# Designing a nanobody against RsbW

The target is the serine/threonine-protein kinase RsbW from Ruminobacter.

Target sequence: MIIEKRFKTEEITSESILDFISTSVEDFGISETTIVRLSVCTDEIVSNILNHSHAKYIDVTVEVEHNVPTISVSFTDDGEPFNPLIEAEEPDFSQPLDERKEGGMGVYMVKKMARNVTYSRNDRQNIFTICI

Starting nanobody, numbered sequentially like the target: QVQLQESGGGLVQAGGSLRLSCAAAGRTESIDWVGWFRQAPGKEREFVGTMFIEVGFPYYADSVKGRFIISRDNAKNTVYLQMNSLKPEDTAVYYCAAEVTDDYPGLPKIYWGQGTQVTVSS

This is the structural model for those sequences.
Amino acid sequence: MIIEKRFKTEEITSESILDFISTSVEDFGISETTIVRLSVCTDEIVSNILNHSHAKYIDVTVEVEHNVPTISVSFTDDGEPFNPLIEAEEPDFSQPLDERKEGGMGVYMVKKMARNVTYSRNDRQNIFTICI
Amino acid sequence: QVQLQESGGGLVQAGGSLRLSCAAAGRTESIDWVGWFRQAPGKEREFVGTMFIEVGFPYYADSVKGRFIISRDNAKNTVYLQMNSLKPEDTAVYYCAAEVTDDYPGLPKIYWGQGTQVTVSS
């Protein structure tokens, strides 16, 4: 099953996108821990788009099936090219935990939370896809 | 493969604070995250928050943001839940859980503690 919705960035909140993703998968027996992973990834990906691409919209596409252990979510925006997989700053793990800044761990968290992440760019859109 | 033991529960007055501990033993290097869940009488278990172990990143449910703080002590393999500004609605049995990811093709395995009672009196 594939479920898609367009969100205008002027009206968007991370909660509105998270509500859409959660509703799209709620009947497929997805574990609470998988929902937490989706929420963390969505927060980071949406934040990257809003801060870097100057997009007017984000298309969120959810692919989920019964008895399939993985979920695929794609975030498509019309902004400037920005590949967070190569442009994001990596965390400094040599610092003590209490000195690391909360949040903004960026795409490193997405890479750790998802089974697979990909970025592509067509003529006018960034497409960022996670599989969890 | 992983054993979890909660401690620190008890009775506290509204507005008070309490700190729970979740000590992990066994194959702790395989743990992806340690989380806190709670179950009030007659209700379903609900998510409270989690600590993603490799990166030390805490994530919270909206109902507890700003009041609860999750931290860890890697030397003791222990994750803490600091609960501040407690309300009677926070009364529940609190469970810690850990997710261990096995090799493909398995699903993540979740291990649960036995739970510790937190009671907030008005």

Every structure and binding effect here is a computed estimate, and none has been measured.

## D32→N + I110→R

Is the binder's grip predicted to strengthen when D32 in CDR1 loses its charge and I110 in CDR3 gains one? The starting design, our first incumbent, has no reliable pose, so their contacts are unknown.

No, predicted binding weakens. The variant also lacks a reliable pose, leaving the cause open.

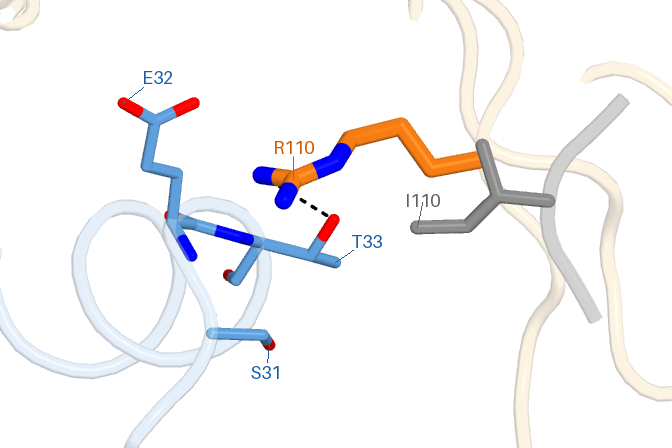
I110→R near target S31, E32 and T33, with the old side chain gray, the new one orange and target residues blue. Here and below, any dashes link polar atoms that lie close in one sampled model; a bond that most other predictions lack is treated as absent in the text.

## G56→R

Does a long, positive side chain replacing the binder's flexible CDR2 glycine make modelled binding tighter, looser or the same?

About the same. Neither version settles on the target, and the incumbent stays.

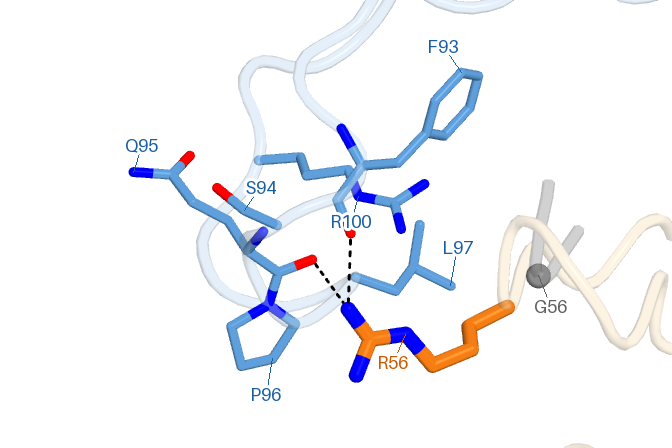
G56→R with target F93, L97 and R100.

## W33→R + E99→D + Y104→P

Is the binder a weaker or stronger predicted partner with a charge replacing its CDR1 tryptophan, and a shorter acid and a proline in CDR3?

Weaker, it appears. Two aromatic side chains go at once, but without a trustworthy pose no single mutation can be blamed.

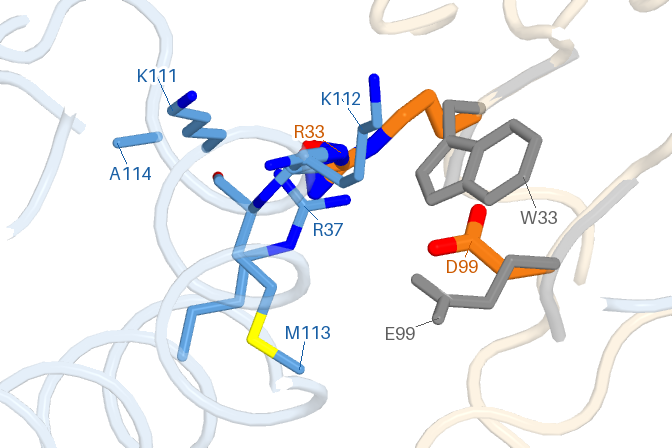
W33→R + E99→D near target R37, K112 and M113, with the old binder laid onto the new pose.

## F52→Y + V55→E + Y59→N

What should we expect when the binder's CDR2 gains a hydroxyl and an acid, and trades a ring for a small amide?

Binding is likely impaired relative to the incumbent. The loop may need its hydrophobic character, though no dependable contacts show this.

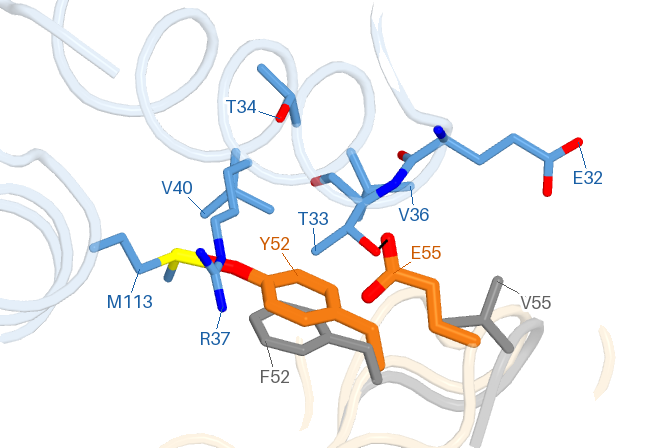
V55→E + F52→Y near target V36, R37 and V40, with the old binder laid onto the new pose.

## D32→E + F52→R

How well is the nanobody predicted to bind with a longer acid in CDR1 and arginine replacing a CDR2 ring?

Probably less well than before. Losing the ring is the more drastic change, but the placement is too uncertain to apportion the effect.

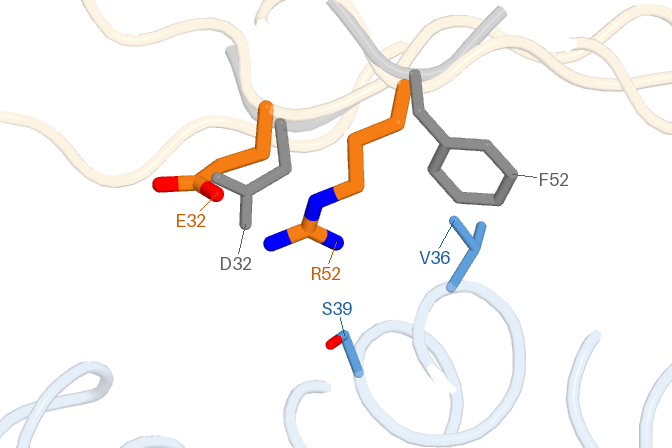
F52→R + D32→E near target V36 and S39, with the old binder laid onto the new pose.

## Y59→H + E99→Q + L107→N

Is the binder improved by a smaller ring in CDR2 and amides replacing an acid and a leucine in CDR3?

It appears not; predicted binding worsens. No stable arrangement emerges to explain why.

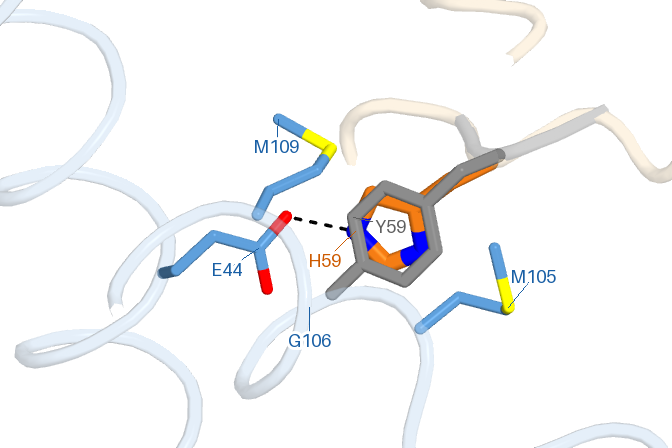
Y59→H near target E44, M105 and M109, with the old binder laid onto the new pose.

## Y59→I

Does swapping just this CDR2 tyrosine for a branched hydrocarbon strengthen the binder's modelled hold?

No, it weakens. The pose remains unresolved, but this lone mutation suggests that the tyrosine's ring or hydroxyl matters, consistent with the designs carrying asparagine or histidine there.

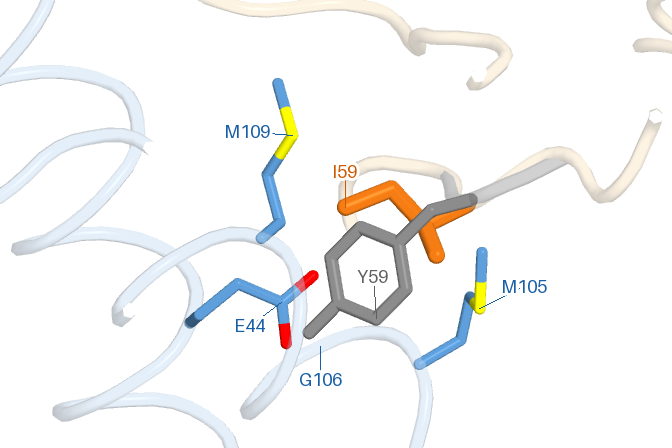
Y59→I near target E44, M105 and M109, with the old binder laid onto the new pose.

## F52→M + E54→K + E99→Y

Is predicted binding tighter, looser or unchanged when the binder's F52 becomes flexible, its E54 reverses charge and its E99 turns aromatic?

Looser. Two acids disappear together, which might matter, but there are no reliable contacts to consult.

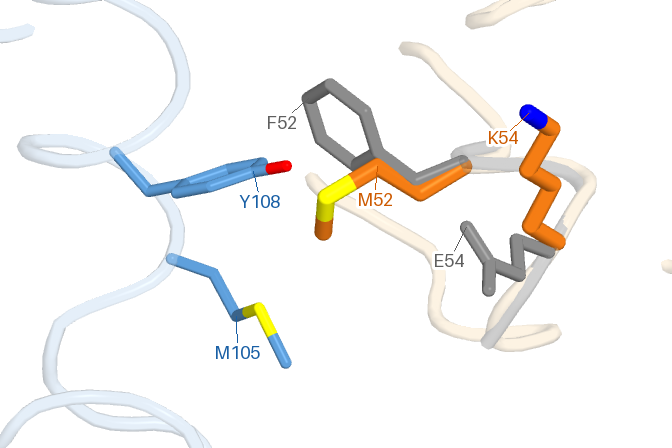
F52→M + E54→K near target M105 and Y108, with the old binder laid onto the new pose.

## F52→Y

Does adding only a hydroxyl to the binder's F52 make a weaker or stronger partner?

Weaker, the prediction suggests. Burying a hydroxyl can be costly, though that is only a guess for a design without a settled pose.

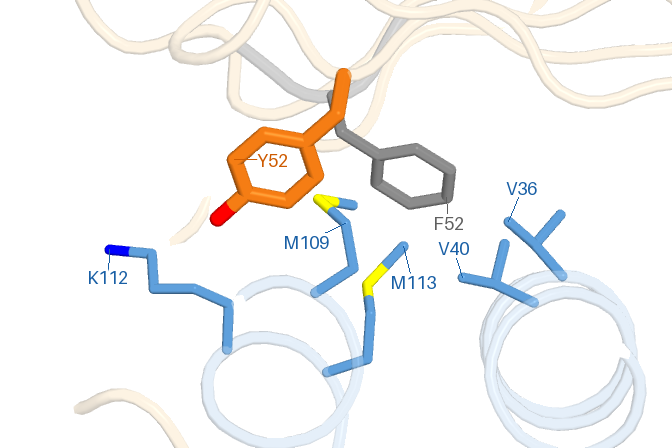
F52→Y with target V40, M109 and M113.

## T50→N + V55→T + G56→L

What is expected when the binder's CDR2 takes an amide at 50, a hydroxyl at 55 and bulk at 56?

Binding is likely poorer. The structures offer no explanation, and the starting design is still the incumbent.

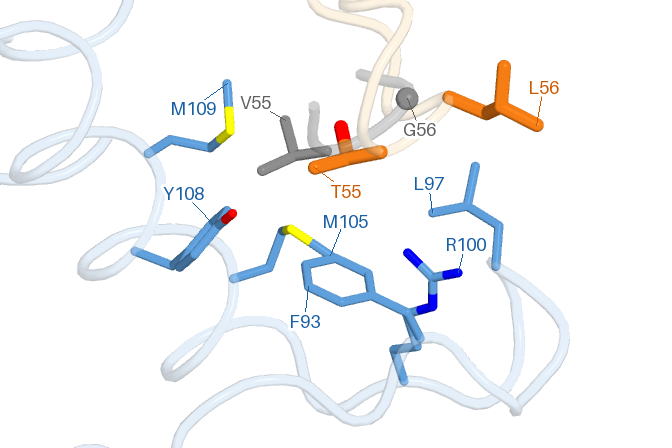
V55→T + G56→L with target F93, M105, Y108 and M109.

## W33→F + F57→Y

How well is the nanobody predicted to bind with a smaller ring in CDR1 and an added hydroxyl in CDR2? Neither old residue has known contacts.

Probably better than before, and this design becomes the incumbent. A credible pose appears: binder F33 rests against target T33 and V36, and binder Y57 against target M109, all on helices. The smaller ring may fit more snugly, but the two mutations cannot be credited separately.

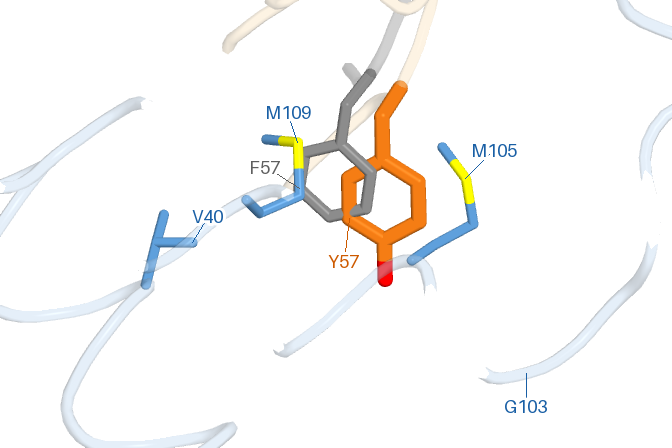
F57→Y with target V40, M105 and M109.

## F33→I + Y57→H + G106→S

Is the binder improved by changing those same rings and giving G106 in CDR3 a side chain? Its F33 touches target T33 and V36, its Y57 meets M109, and its G106 grazes R115.

It appears not; modelled binding worsens. The pose becomes unreliable again. Isoleucine and histidine may cover these largely nonpolar patches poorly, or serine may restrict the loop.

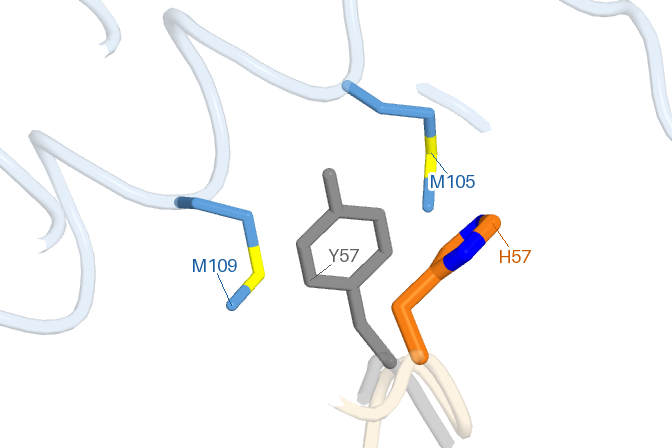
Y57→H with target M105 and M109.

## F52→Y + L107→F

Do these larger side chains strengthen the binder's predicted hold? Its F52 lies against target V40, M109 and M113, and its L107 against P69 in a target loop.

No, it stays roughly where it was, and the incumbent remains. Binder Y52 keeps M109 and M113 but exchanges V40 for K112, while F107 spreads across target N67, V68 and P69. Binder F33 gains target M113 and T50 gains V36, but E99 no longer nestles against T33. Gains and losses may cancel; since F52→Y alone hurt the starting design's prediction, tyrosine is not necessarily harmless.

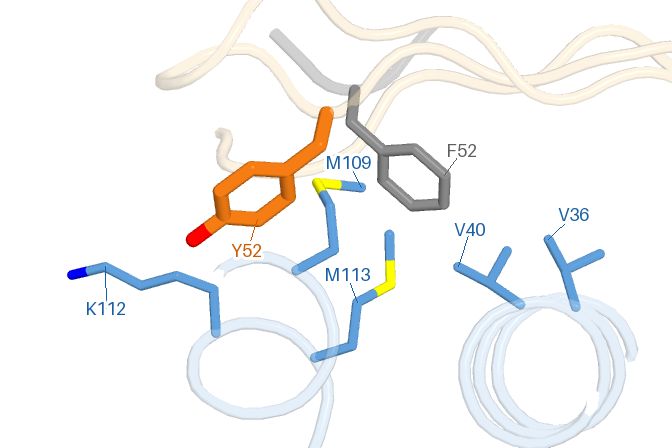
F52→Y with target V40, M109, K112 and M113.

## F52→I + E99→R

Is computed binding tighter, looser or the same with one ring removed and one charge reversed? Binder F52 covers target V40, M109 and M113. Binder E99 touches and hydrogen-bonds to target T33 and forms a salt bridge with R37.

Much looser, with no dependable pose left. Arginine would face the positive target R37, and isoleucine offers less surface to the methionines. Either or both could be responsible.

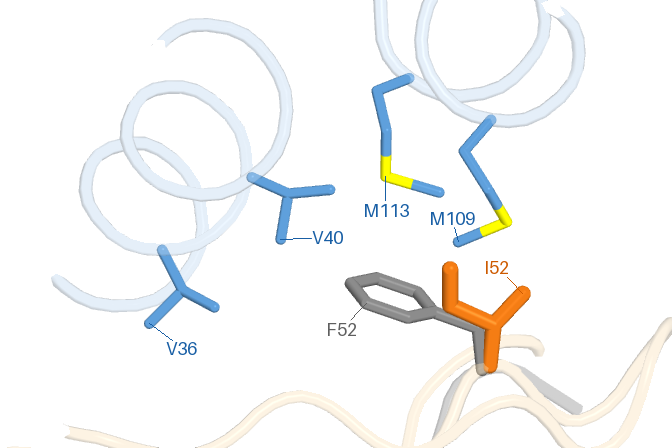
F52→I with target V40, M109 and M113, the variant laid onto the earlier design's pose.

## E99→D

Is the binder a weaker or stronger predicted partner if this CDR3 acid, engaged with target T33 and R37, is shortened by one carbon?

Stronger, it appears, making this the incumbent. D99 gives up the hydrogen bond but keeps the T33 contact and the R37 salt bridge. Binder F33 now reaches target R37, T50 reaches V36 and P58 reaches L97. A shorter acid may let the surfaces sit closer. The earlier design containing D99 also altered W33 and Y104, which could have masked any benefit.

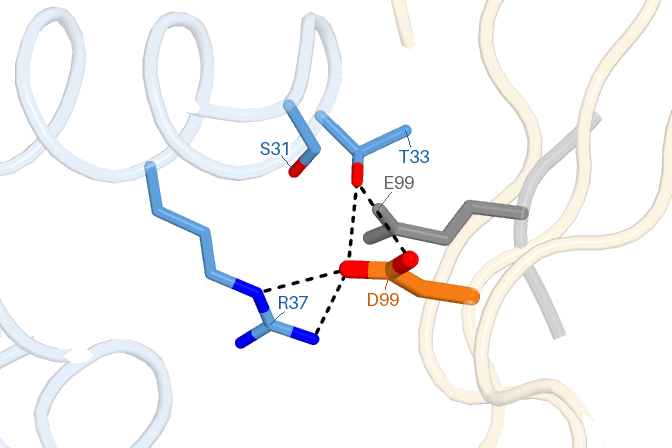
E99→D with target S31, T33 and R37.

## V34→F + V55→I + Y104→F

What should we expect from this more hydrophobic binder? Its V55 in CDR2 touches target F93, M105, Y108 and M109, while its V34 in CDR1 and Y104 in CDR3 have no lasting target contact.

Binding is likely impaired relative to the incumbent. I55 retains those neighbors except M105, and neither new phenylalanine engages the target. Binder P58 loses target L97, and Y59 loses S39. A bulky F34 might disturb the nanobody's own packing, though that is not isolated here.

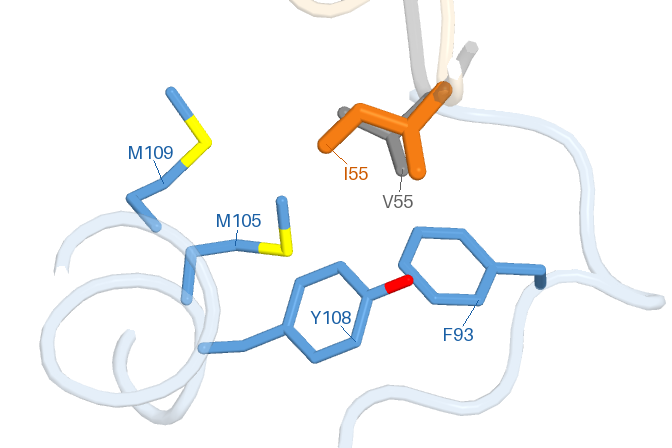
V55→I with target F93, M105, Y108 and M109.

## V55→I + V100→D + Y104→F

How well is the nanobody predicted to bind when an acid at 100 in CDR3 accompanies the same mutations at 55 and 104? Binder V55 again starts against target F93, M105, Y108 and M109; V100 and Y104 make no steady contact.

Probably better than before, so all three are carried forward. I55 keeps only M109, F104 brushes target P69, and D100 finds no steady partner. Binder F52 gains target R37, Y59 gains V36 and I110 gains E32. Meanwhile, binder F33 loses target R37, and binder F37 and T50 lose V36.

These shifts do not clearly explain the gain. Comparison with the previous design points to keeping V34, adding D100, or both.

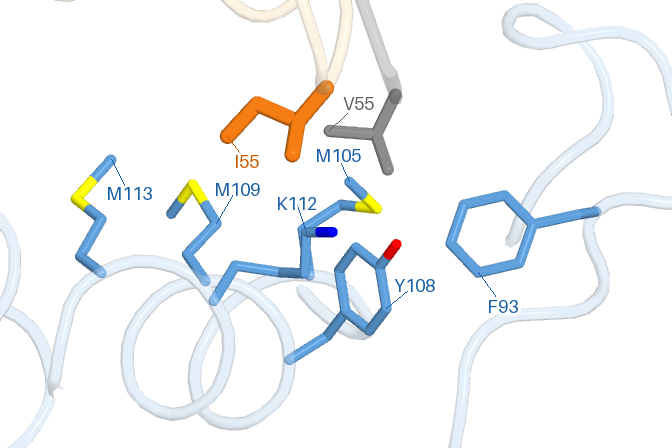
V55→I with target F93, Y108, M109 and M113.

## P58→T + G106→N + L107→P

Is the binder improved by removing a CDR2 proline and stiffening CDR3? Its P58 now has no persistent contact, its G106 skims target G29, I30, S31, T34 and P69, and its L107 leans on P69.

It appears not; predicted binding hardly changes, and the incumbent stays. T58 still has no steady contact, N106 makes a backbone hydrogen bond to target R115, and P107 keeps P69. Binder F104 gains target T70 and R115, and binder F37 regains V36. However, binder Y59 loses target V36, and I110 loses E32 and T33, perhaps offsetting the gains.

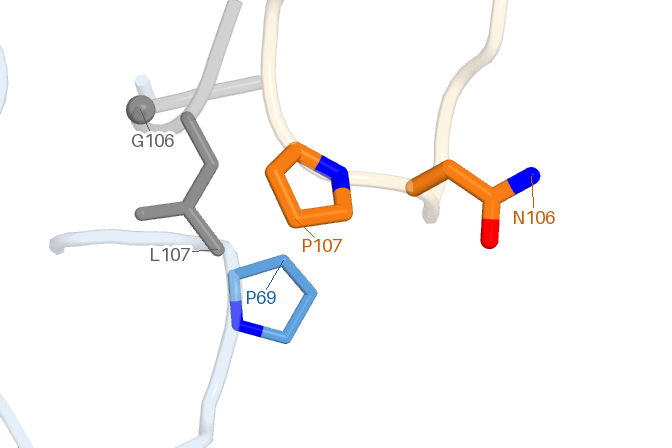
G106→N + L107→P near target P69, with the old binder laid onto the new pose.

## The resulting nanobody

The best design carries W33→F + V55→I + F57→Y + E99→D + V100→D + Y104→F. Its predicted binding is far better than the starting design's, though its interface is modelled with only moderate confidence.

Final sequence: QVQLQESGGGLVQAGGSLRLSCAAAGRTESIDFVGWFRQAPGKEREFVGTMFIEIGYPYYADSVKGRFIISRDNAKNTVYLQMNSLKPEDTAVYYCAADDTDDFPGLPKIYWGQGTQVTVSS

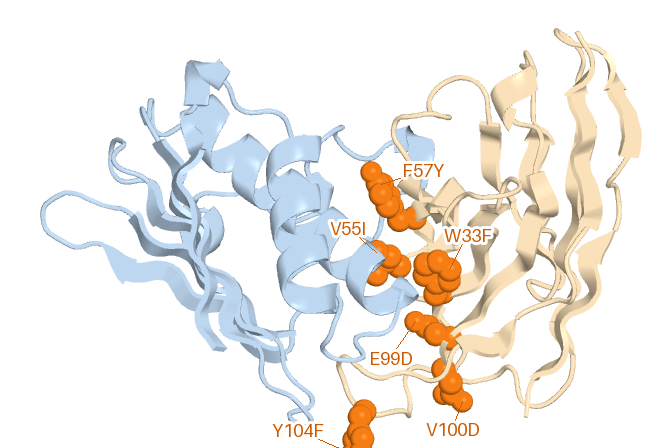
The whole final complex, with the target pale blue, the binder pale orange and side chains that differ from the start as orange spheres.

## What RsbW wants from a binder

The predictions favor aromatic and hydrophobic side chains over the target's helices. Binder F33 covers target T33 and V36, F52 meets R37, V40 and M113, and I55 and Y57 share M109. Binder Y59 lies along target V36, S39 and V40 and hydrogen-bonds to D43, a dual role that suits tyrosine.

They also favor acids facing the target's positive residues. Binder D32 and D99 pair with target R37, and binder E54 with K112. The clearest single-mutation gain comes from aspartate over glutamate at 99.

Nonpolar CDR3 residues extend the modelled interface: binder P105 touches target R115, L107 touches P69, P108 touches S31, and I110 spans S31 to T33. In the framework, binder F47 meets target V36, while F37, W112 and a salt bridge from R45 surround target E32. Binder D62 sits near the like-charged target E15, an untested possible liability.

The predictions argue against replacing Y59 or removing the ring at 52. Losing the acid at 99, charging position 110 and enlarging V34 also look risky, although each was seen only alongside other mutations. New contacts alone are no guarantee of a predicted gain, since they often come with losses elsewhere.